# Changing a nanobody at an acidic site on alkylhydroperoxidase

A glutamate stands on a helix of a bacterial alkylhydroperoxidase, flanked by other acidic side chains and close to a small hydrophobic patch. The binder facing it is a 122-residue nanobody. Every structure here is a model, and whether a change helps, harms or spares binding is decided by computation rather than experiment.

Target sequence: MCFRPRLLLATLFSLVSLTASAAGQLENDSQGIAVPFSWIRVVPYEASQGELRRLYDIVGGASGNIDNVVKVHSLRPHTLEGHYTLYRAVLHDPANQLPAWFLEALGVYTSLLNHGHYSVAHHALGFRHALNQNERADTILEALESDQPDSAFAGKELALLRYARQLTLTPGHIEKGDVERLRSAGATDGEILEVNQVVAYFNYANRVLNGLGVTTEGDVLGTSPRTR

Starting nanobody: QVQLVESGGGLVQAGGSLRLSCAASGSLSNMRRLGWYRQAPGKQRELVAVILPKNFIKYADSVEGRSTISSDNAKNTVYLQLSSLKPEDTAVYYCNARSRPTGGQVFGPDYWGQGTQVTVSS

Predicted complex (target, then binder):
């Protein structure tokens, strides 16, 4: 079995960098345990070290709450960092012009279309919190689950939700005219980009979650802060 | 907590009509969703018709134009009128109601009836 001969290569600077990175990945793999909420092993917080521990602490913040969608990246912390950075940028950055409740609604709709029940469970509660109107939230969620956004939306919002549907179900069939219709409905190019990015993000996240069998077992639902 | 009982199924010839009824043990006036689903042998349960909030109605493509869903809140009953029946409409038909969510639920609980058989002979 060939192991660790690569510790002896190149320049001292390069060898230290490569060996530290390789050792970190091997340590994560050896610390992975079987868990009921994922088809692949994860490194629990208590066994986490180095870069994984740093990222867990950033995500958990003051509460220490770390959702299973984060833990499933734990064998490759660089993918955790990429996912979390994108998530914060597309959904929670205060520079977004669309209201937080509508971005959450797009995430819920995309996730319903993906059959991504993990994301629905988390983000429907985030949607309810951000909207803060119980009757309207109920109406919107039933509309989205039934794939009938026109039962709850009109104008610009409906056009953006229909674009989200197209982008999710038939991304290869999007044409320039589809974007021009969004402008005609009153969406700015910045708002179109915000929608495009949220929908792309949830398509990515739902593939991570569904593809690795990630469940909400043990999660505290709806705890992520929401800002506009 | 709400019980649903379907009736009106049976054997009918192709081209015929049926009216299915679903009697509820409690009020339907605050339900967020009222619907009819069906399941043919060896197939998954599929939507037939649904009433969404603000009385928005959706039909499955396979029955659009030949079905009508309605509710009578005074009688706590949901109806499905089927016409121009085809052999492929043969299935067990289930009534569904979904209540308002409470606590931290995403959706309120679903209630299902036990189903009524519809058989369309050629």

Numbering runs sequentially along each chain, not by an antibody scheme. The glutamate is the target's Glu142, and its acidic neighbors are Glu135, Asp138 and Glu145. The nanobody meets them with its three binding loops, CDR1, CDR2 and CDR3. Each trial changes the incumbent, the best design so far.

## Arg32Lys, Leu52Asn and Arg98Asn

Is predicted binding stronger or weaker with Arg32Lys, Leu52Asn and Arg98Asn together?

Much weaker, and the variant has no reliable pose. In the incumbent, CDR1's Arg32 forms a salt bridge with the target's Glu135, and CDR2's Leu52 rests against Ser146 and Gln148. CDR3's Arg98 pairs with Glu142 and Glu145. The variant gives up both a positive charge and a nonpolar side chain, but this trial cannot apportion the blame.

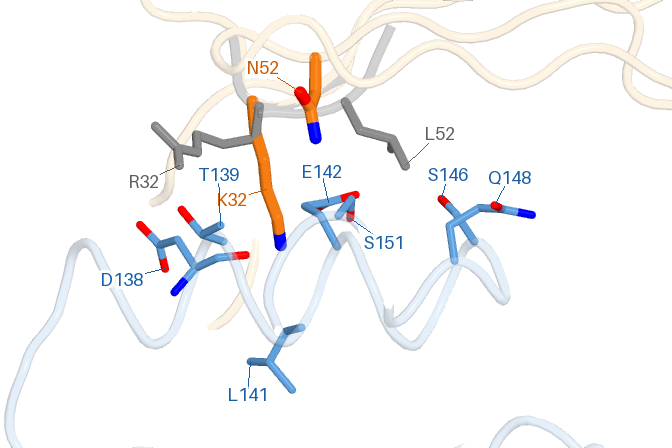
Arg32Lys and Leu52Asn, laid onto the earlier pose near target Asp138, Glu142, Ser146 and Gln148, with old side chains gray, new ones orange and target residues blue. In every panel, a dashed line is a polar contact in that particular model; some don't hold up in repeat predictions, and the text doesn't count them.

## Arg98Asn

Would you keep Arg98Asn on its own, or drop it?

Drop it; predicted binding suffers badly, again without a dependable pose. Asparagine is short and neutral, so it probably cannot replace arginine's salt bridges to the target's Glu142 and Glu145. This change alone could account for the previous result.

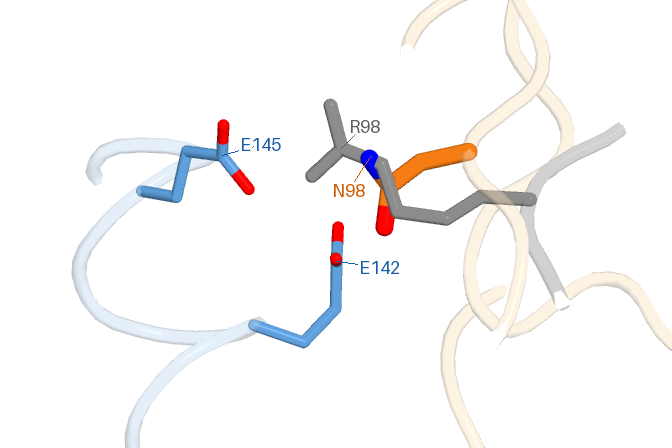
Arg98Asn beside target Glu142 and Glu145.

## Arg32Asn, Leu52Tyr and Phe107Tyr

Do Arg32Asn, Leu52Tyr and Phe107Tyr make a tighter or a looser binder than the incumbent?

Far looser, by prediction, with no trustworthy placement. Besides removing a charge from CDR1, the variant puts a bulky ring where Leu52 fits against the target. It also adds a hydroxyl to CDR3's Phe107, which lies against the target's Leu141 and Glu145. Crowding is plausible, but no single change is isolated.

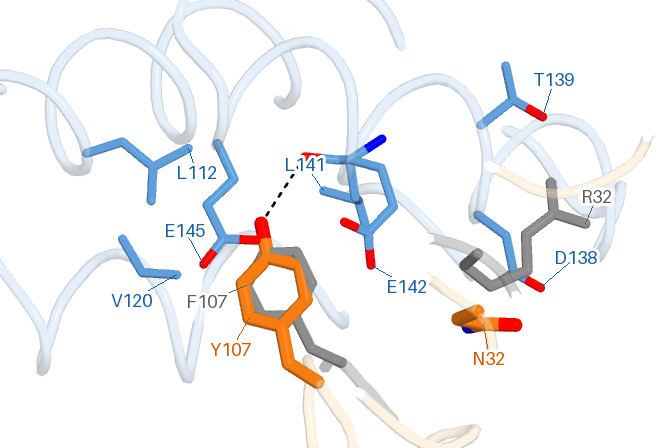
Phe107Tyr and Arg32Asn, with target Val120, Asp138, Leu141, Glu142 and Glu145.

## Gly104Gln

Would Gly104Gln be a gain or a loss for binding?

A predicted gain, and the variant becomes the incumbent. Glycine at this CDR3 position only grazes the target's Leu125, whereas glutamine settles against it. The carbon stem of the new side chain probably covers nonpolar surface that glycine leaves open.

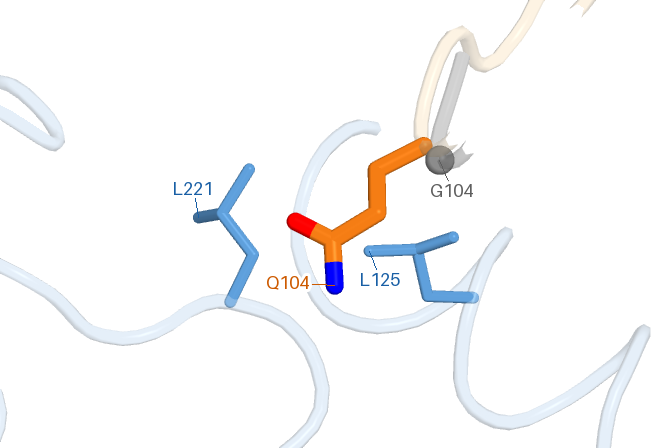
Gly104Gln near target Leu125 and Leu221.

## Lys58Arg, Arg98Pro and Arg100Ile

How would you describe the impact of Lys58Arg, Arg98Pro and Arg100Ile?

Strongly negative, most likely; the model finds no convincing pose. CDR2's Lys58, which lies against the target's Gln148, stays positive as arginine. The other changes remove the charges that pair with Glu142 and Glu145 (Arg98) and with Glu135 and Asp138 (Arg100). Proline may also distort CDR3, though the effects cannot be separated.

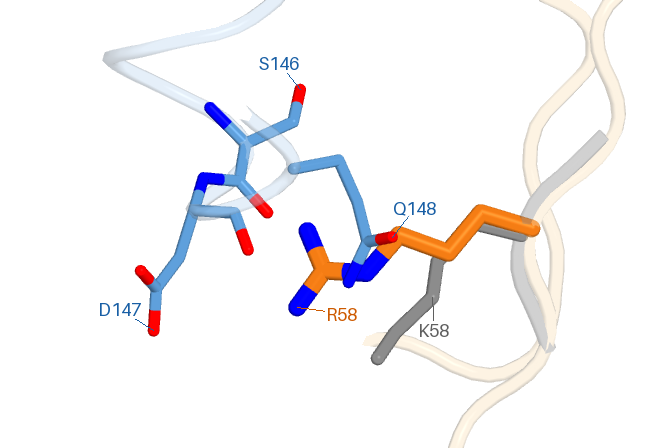
Lys58Arg, laid onto the earlier pose beside target Ser146, Asp147 and Gln148.

## Phe56Val

Which word fits the Phe56Val variant's binding, stronger or weaker?

Weaker, and the predicted drop is large. The CDR2 phenylalanine spreads across the target's Gln148, Asp150 and Ser151, while valine reaches only Ser151. Although this surface is polar, it seems to reward the broad cover of a flat ring.

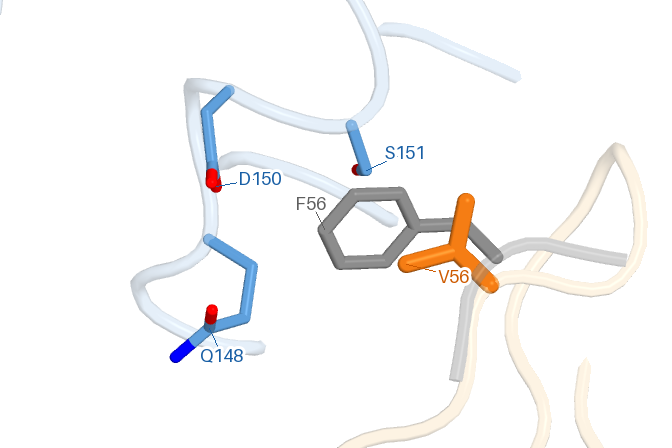
Phe56Val beside target Gln148, Asp150 and Ser151.

## Val106Ile

Is Val106Ile a change to keep or to drop?

Drop it; computed binding declines. CDR3's Val106 touches the target's Ala124 and makes a backbone hydrogen bond to Arg128. Isoleucine preserves both and also reaches Ala121, so the contacts do not explain the loss. Touching more of the target is not always an advantage.

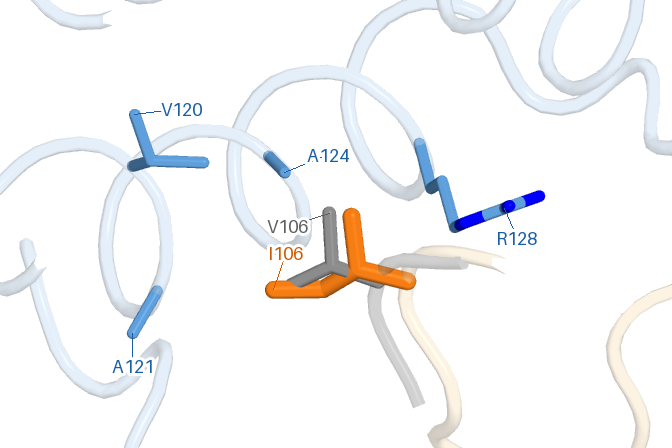
Val106Ile among target Val120, Ala121, Ala124 and Arg128.

## Arg32Gln

Relative to the incumbent, does Arg32Gln bind more tightly or more loosely?

Neither; predicted affinity is about the same, and the incumbent stays. Glutamine gives up the salt bridge to the target's Glu135 and a hydrogen bond to Thr139, but bonds to the backbone of Asp138 and still touches Glu142. The nanobody's Arg33 gains contact with Glu142 as Phe107 loses it. The exchanges appear to balance, suggesting that the charge at position 32 is dispensable.

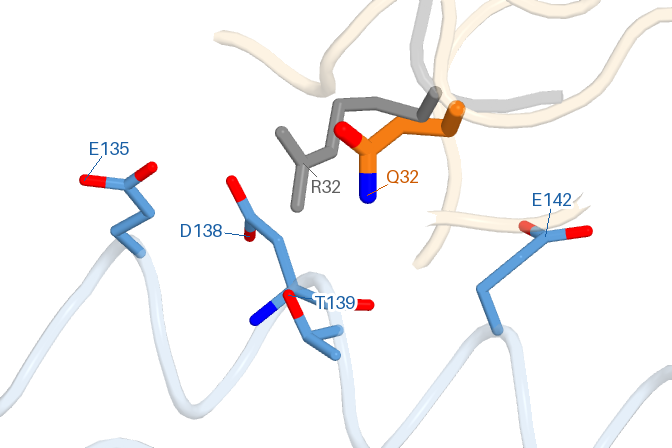
Arg32Gln with target Glu135, Asp138, Thr139 and Glu142.

## Leu52Asn, Lys58Gln and Val106Tyr

Are Leu52Asn, Lys58Gln and Val106Tyr together a gain or a loss?

A large predicted loss, leaving the pose uncertain. In CDR2, nonpolar Leu52 and charged Lys58 both become amides beside the target's Gln148. In CDR3, a large ring replaces the compact valine against Ala124. The result with isoleucine makes that ring a suspect, but any of the three could contribute.

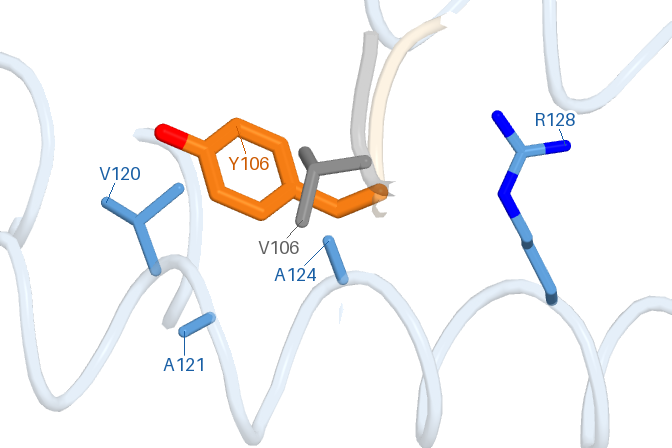
Val106Tyr near target Val120, Ala121, Ala124 and Arg128.

## Arg32Asn

What impact does Arg32Asn have by itself?

Positive, according to the model, and it joins Gln104 in the incumbent. Arginine's links to the target's Glu135 and Thr139 give way to a hydrogen bond and close contact with Asp138, while contact with Glu142 remains. The nanobody's Arg100 also loses its salt bridge to Glu135, so that glutamate appears optional.

Asparagine is one carbon shorter than glutamine and may simply fit better against Asp138. Its earlier showing alongside Leu52Tyr and Phe107Tyr now casts suspicion on those tyrosines.

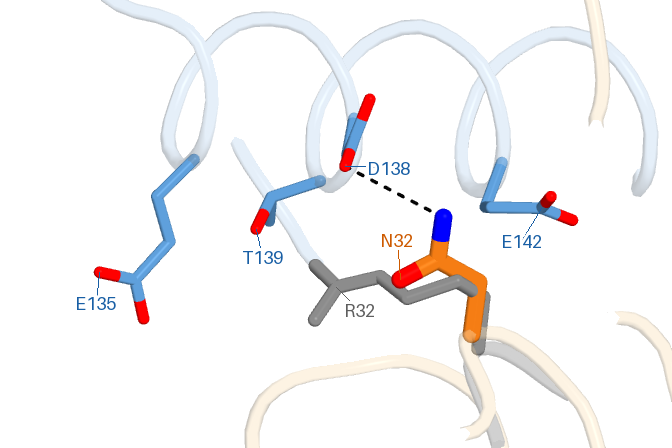
Arg32Asn with target Glu135, Asp138, Thr139 and Glu142.

## Asn32Arg, Pro53Ala and Arg98Lys

Stronger or weaker: how does binding fare with Asn32Arg, Pro53Ala and Arg98Lys?

Far weaker, in the prediction. The nanobody's Arg32 and Arg100 regain their salt bridges to the target's Glu135, but Lys98 holds only Glu145 and lets go of Glu142. CDR2's Pro53 sits against Thr139 and Glu142, whereas alanine merely brushes Thr139.

Elsewhere in the nanobody, Arg33 and Leu52 pick up contact with Glu142, Phe107 loses it, and Lys58 loses a hydrogen bond to the target's Ser146 backbone. Whichever change matters most, the restored salt bridges do not compensate.

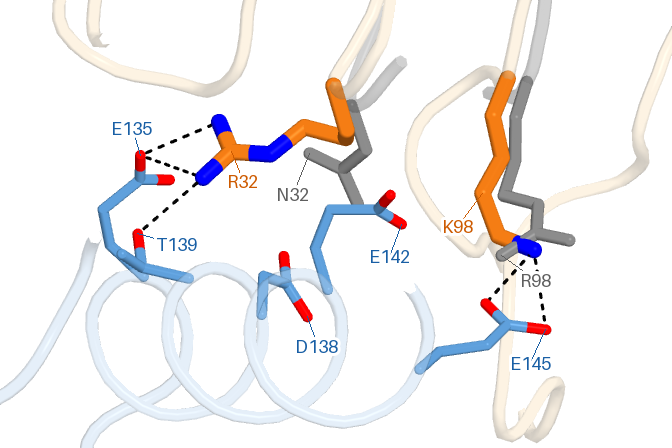
Asn32Arg and Arg98Lys, with target Glu135, Asp138, Thr139, Glu142 and Glu145.

## Gln105Gly

Would you keep or drop the Gln105Gly variant?

Drop it; binding is expected to suffer. Glutamine and glycine alike only skim the target's Leu125 and Arg128, so the contacts offer no explanation. Glycine might make CDR3 more flexible, but that is conjecture.

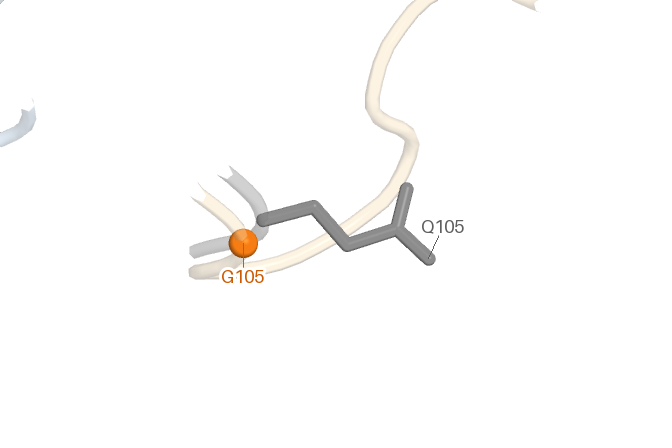
Gln105Gly, with no target residue close enough to be drawn.

## Arg33Lys, Pro101Tyr and Gln105Gly

With Arg33Lys, Pro101Tyr and Gln105Gly, is the nanobody a tighter or a looser binder?

Tighter, as modelled, and all three changes enter the incumbent. In CDR1, Arg33 pairs with the target's Glu145, while lysine pairs with both Glu142 and Glu145. In CDR3, Pro101 rests against Asp138; tyrosine instead lies against Arg128 and hydrogen-bonds to Asp138 through the backbone. Aromatic rings often sit well against arginine, and unlike proline, tyrosine has a backbone NH to offer.

Gly105 makes no lasting contact, and the neighboring Val106 now reaches the target's Val120. Since Gln105Gly alone is unfavorable, the gain may come from the other two changes, but neither is tested separately.

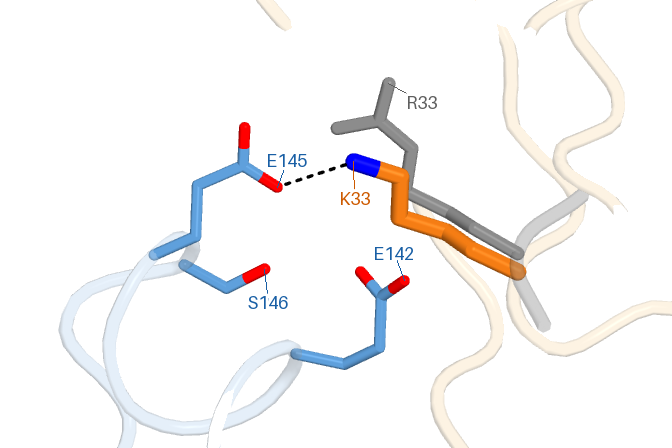
Arg33Lys beside target Glu142, Glu145 and Ser146.

## Arg98Lys

Taken alone, would Arg98Lys be a gain or a loss?

A heavy predicted loss. Lysine keeps the salt bridges to the target's Glu142 and Glu145 and even presses against Glu142, but the surrounding contacts shift. The nanobody's Pro53 loses Glu142 while Lys33 rests against it, Lys58 loses its bond to the Ser146 backbone, and contact with Val120 passes from Val106 to Phe107. Arginine's broad, flat tip may hold the glutamates in a geometry that lysine cannot reproduce.

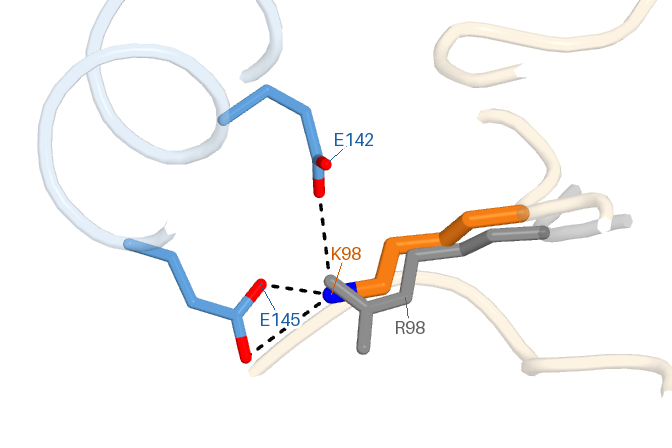
Arg98Lys beside target Glu142 and Glu145.

## Arg98Ser

How would you rate the impact of Arg98Ser on binding?

Very negative, most likely, with no reliable pose in the model. Serine has neither the charge nor the reach to pair with the target's Glu142 and Glu145. Together with asparagine and lysine, it suggests that this position needs arginine's shape as well as its charge.

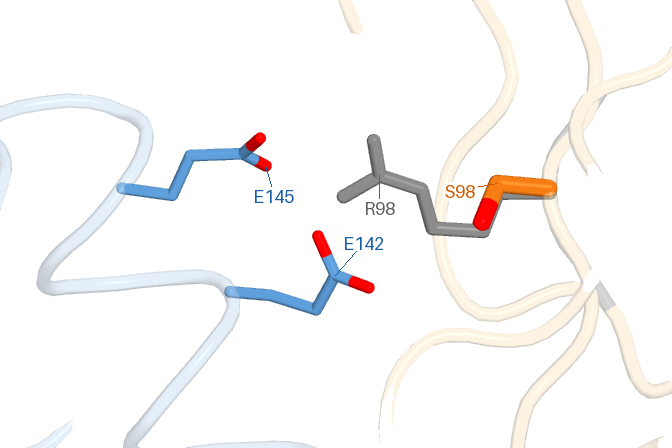
Arg98Ser, laid onto the earlier pose beside target Glu142 and Glu145.

## What this target wants from a binder

The best design carries Arg32Asn, Arg33Lys, Pro101Tyr, Gly104Gln and Gln105Gly. It is predicted to bind far better than the starting nanobody, and its interface is modelled with confidence.

Final nanobody: QVQLVESGGGLVQAGGSLRLSCAASGSLSNMNKLGWYRQAPGKQRELVAVILPKNFIKYADSVEGRSTISSDNAKNTVYLQLSSLKPEDTAVYYCNARSRYTGQGVFGPDYWGQGTQVTVSS

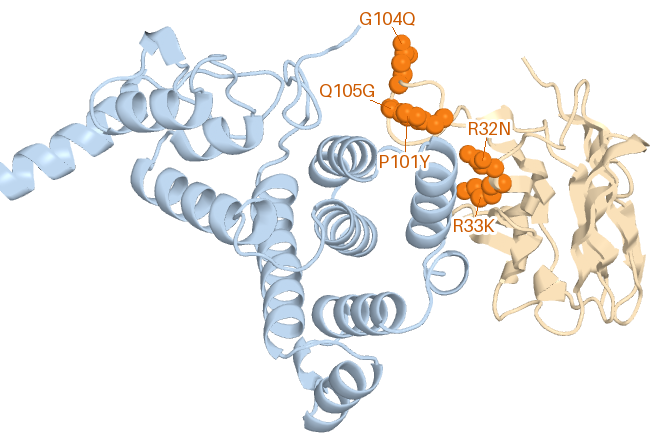
The whole final complex, with the target pale blue, the nanobody pale orange and the side chains that differ from the start as orange spheres.

Above all, the predictions favor arginine at nanobody position 98, paired with the target's Glu142 and Glu145, and Lys33 shares that task in the best design. At position 32 they prefer a short, neutral asparagine against Asp138 to an arginine reaching for Glu135.

Around this core they favor a broad ring at position 56 over the target's Gln148, Asp150 and Ser151, and a compact valine at 106 against Val120 and Ala124. Glutamine beats glycine at 104, probably by covering Leu125, although that contact is not prominent in the final model. Tyr101 against Arg128 is supported only in combination. The nanobody's Leu52, Pro53, Lys58 and Phe107 all touch the target and are sensible to retain, though none is changed alone.

The predictions argue against replacing Arg98, even with lysine, and against shrinking Phe56, enlarging Val106 or introducing Gly105 by itself. On this acidic surface, they reward the placement and shape of a positive side chain more than added charge.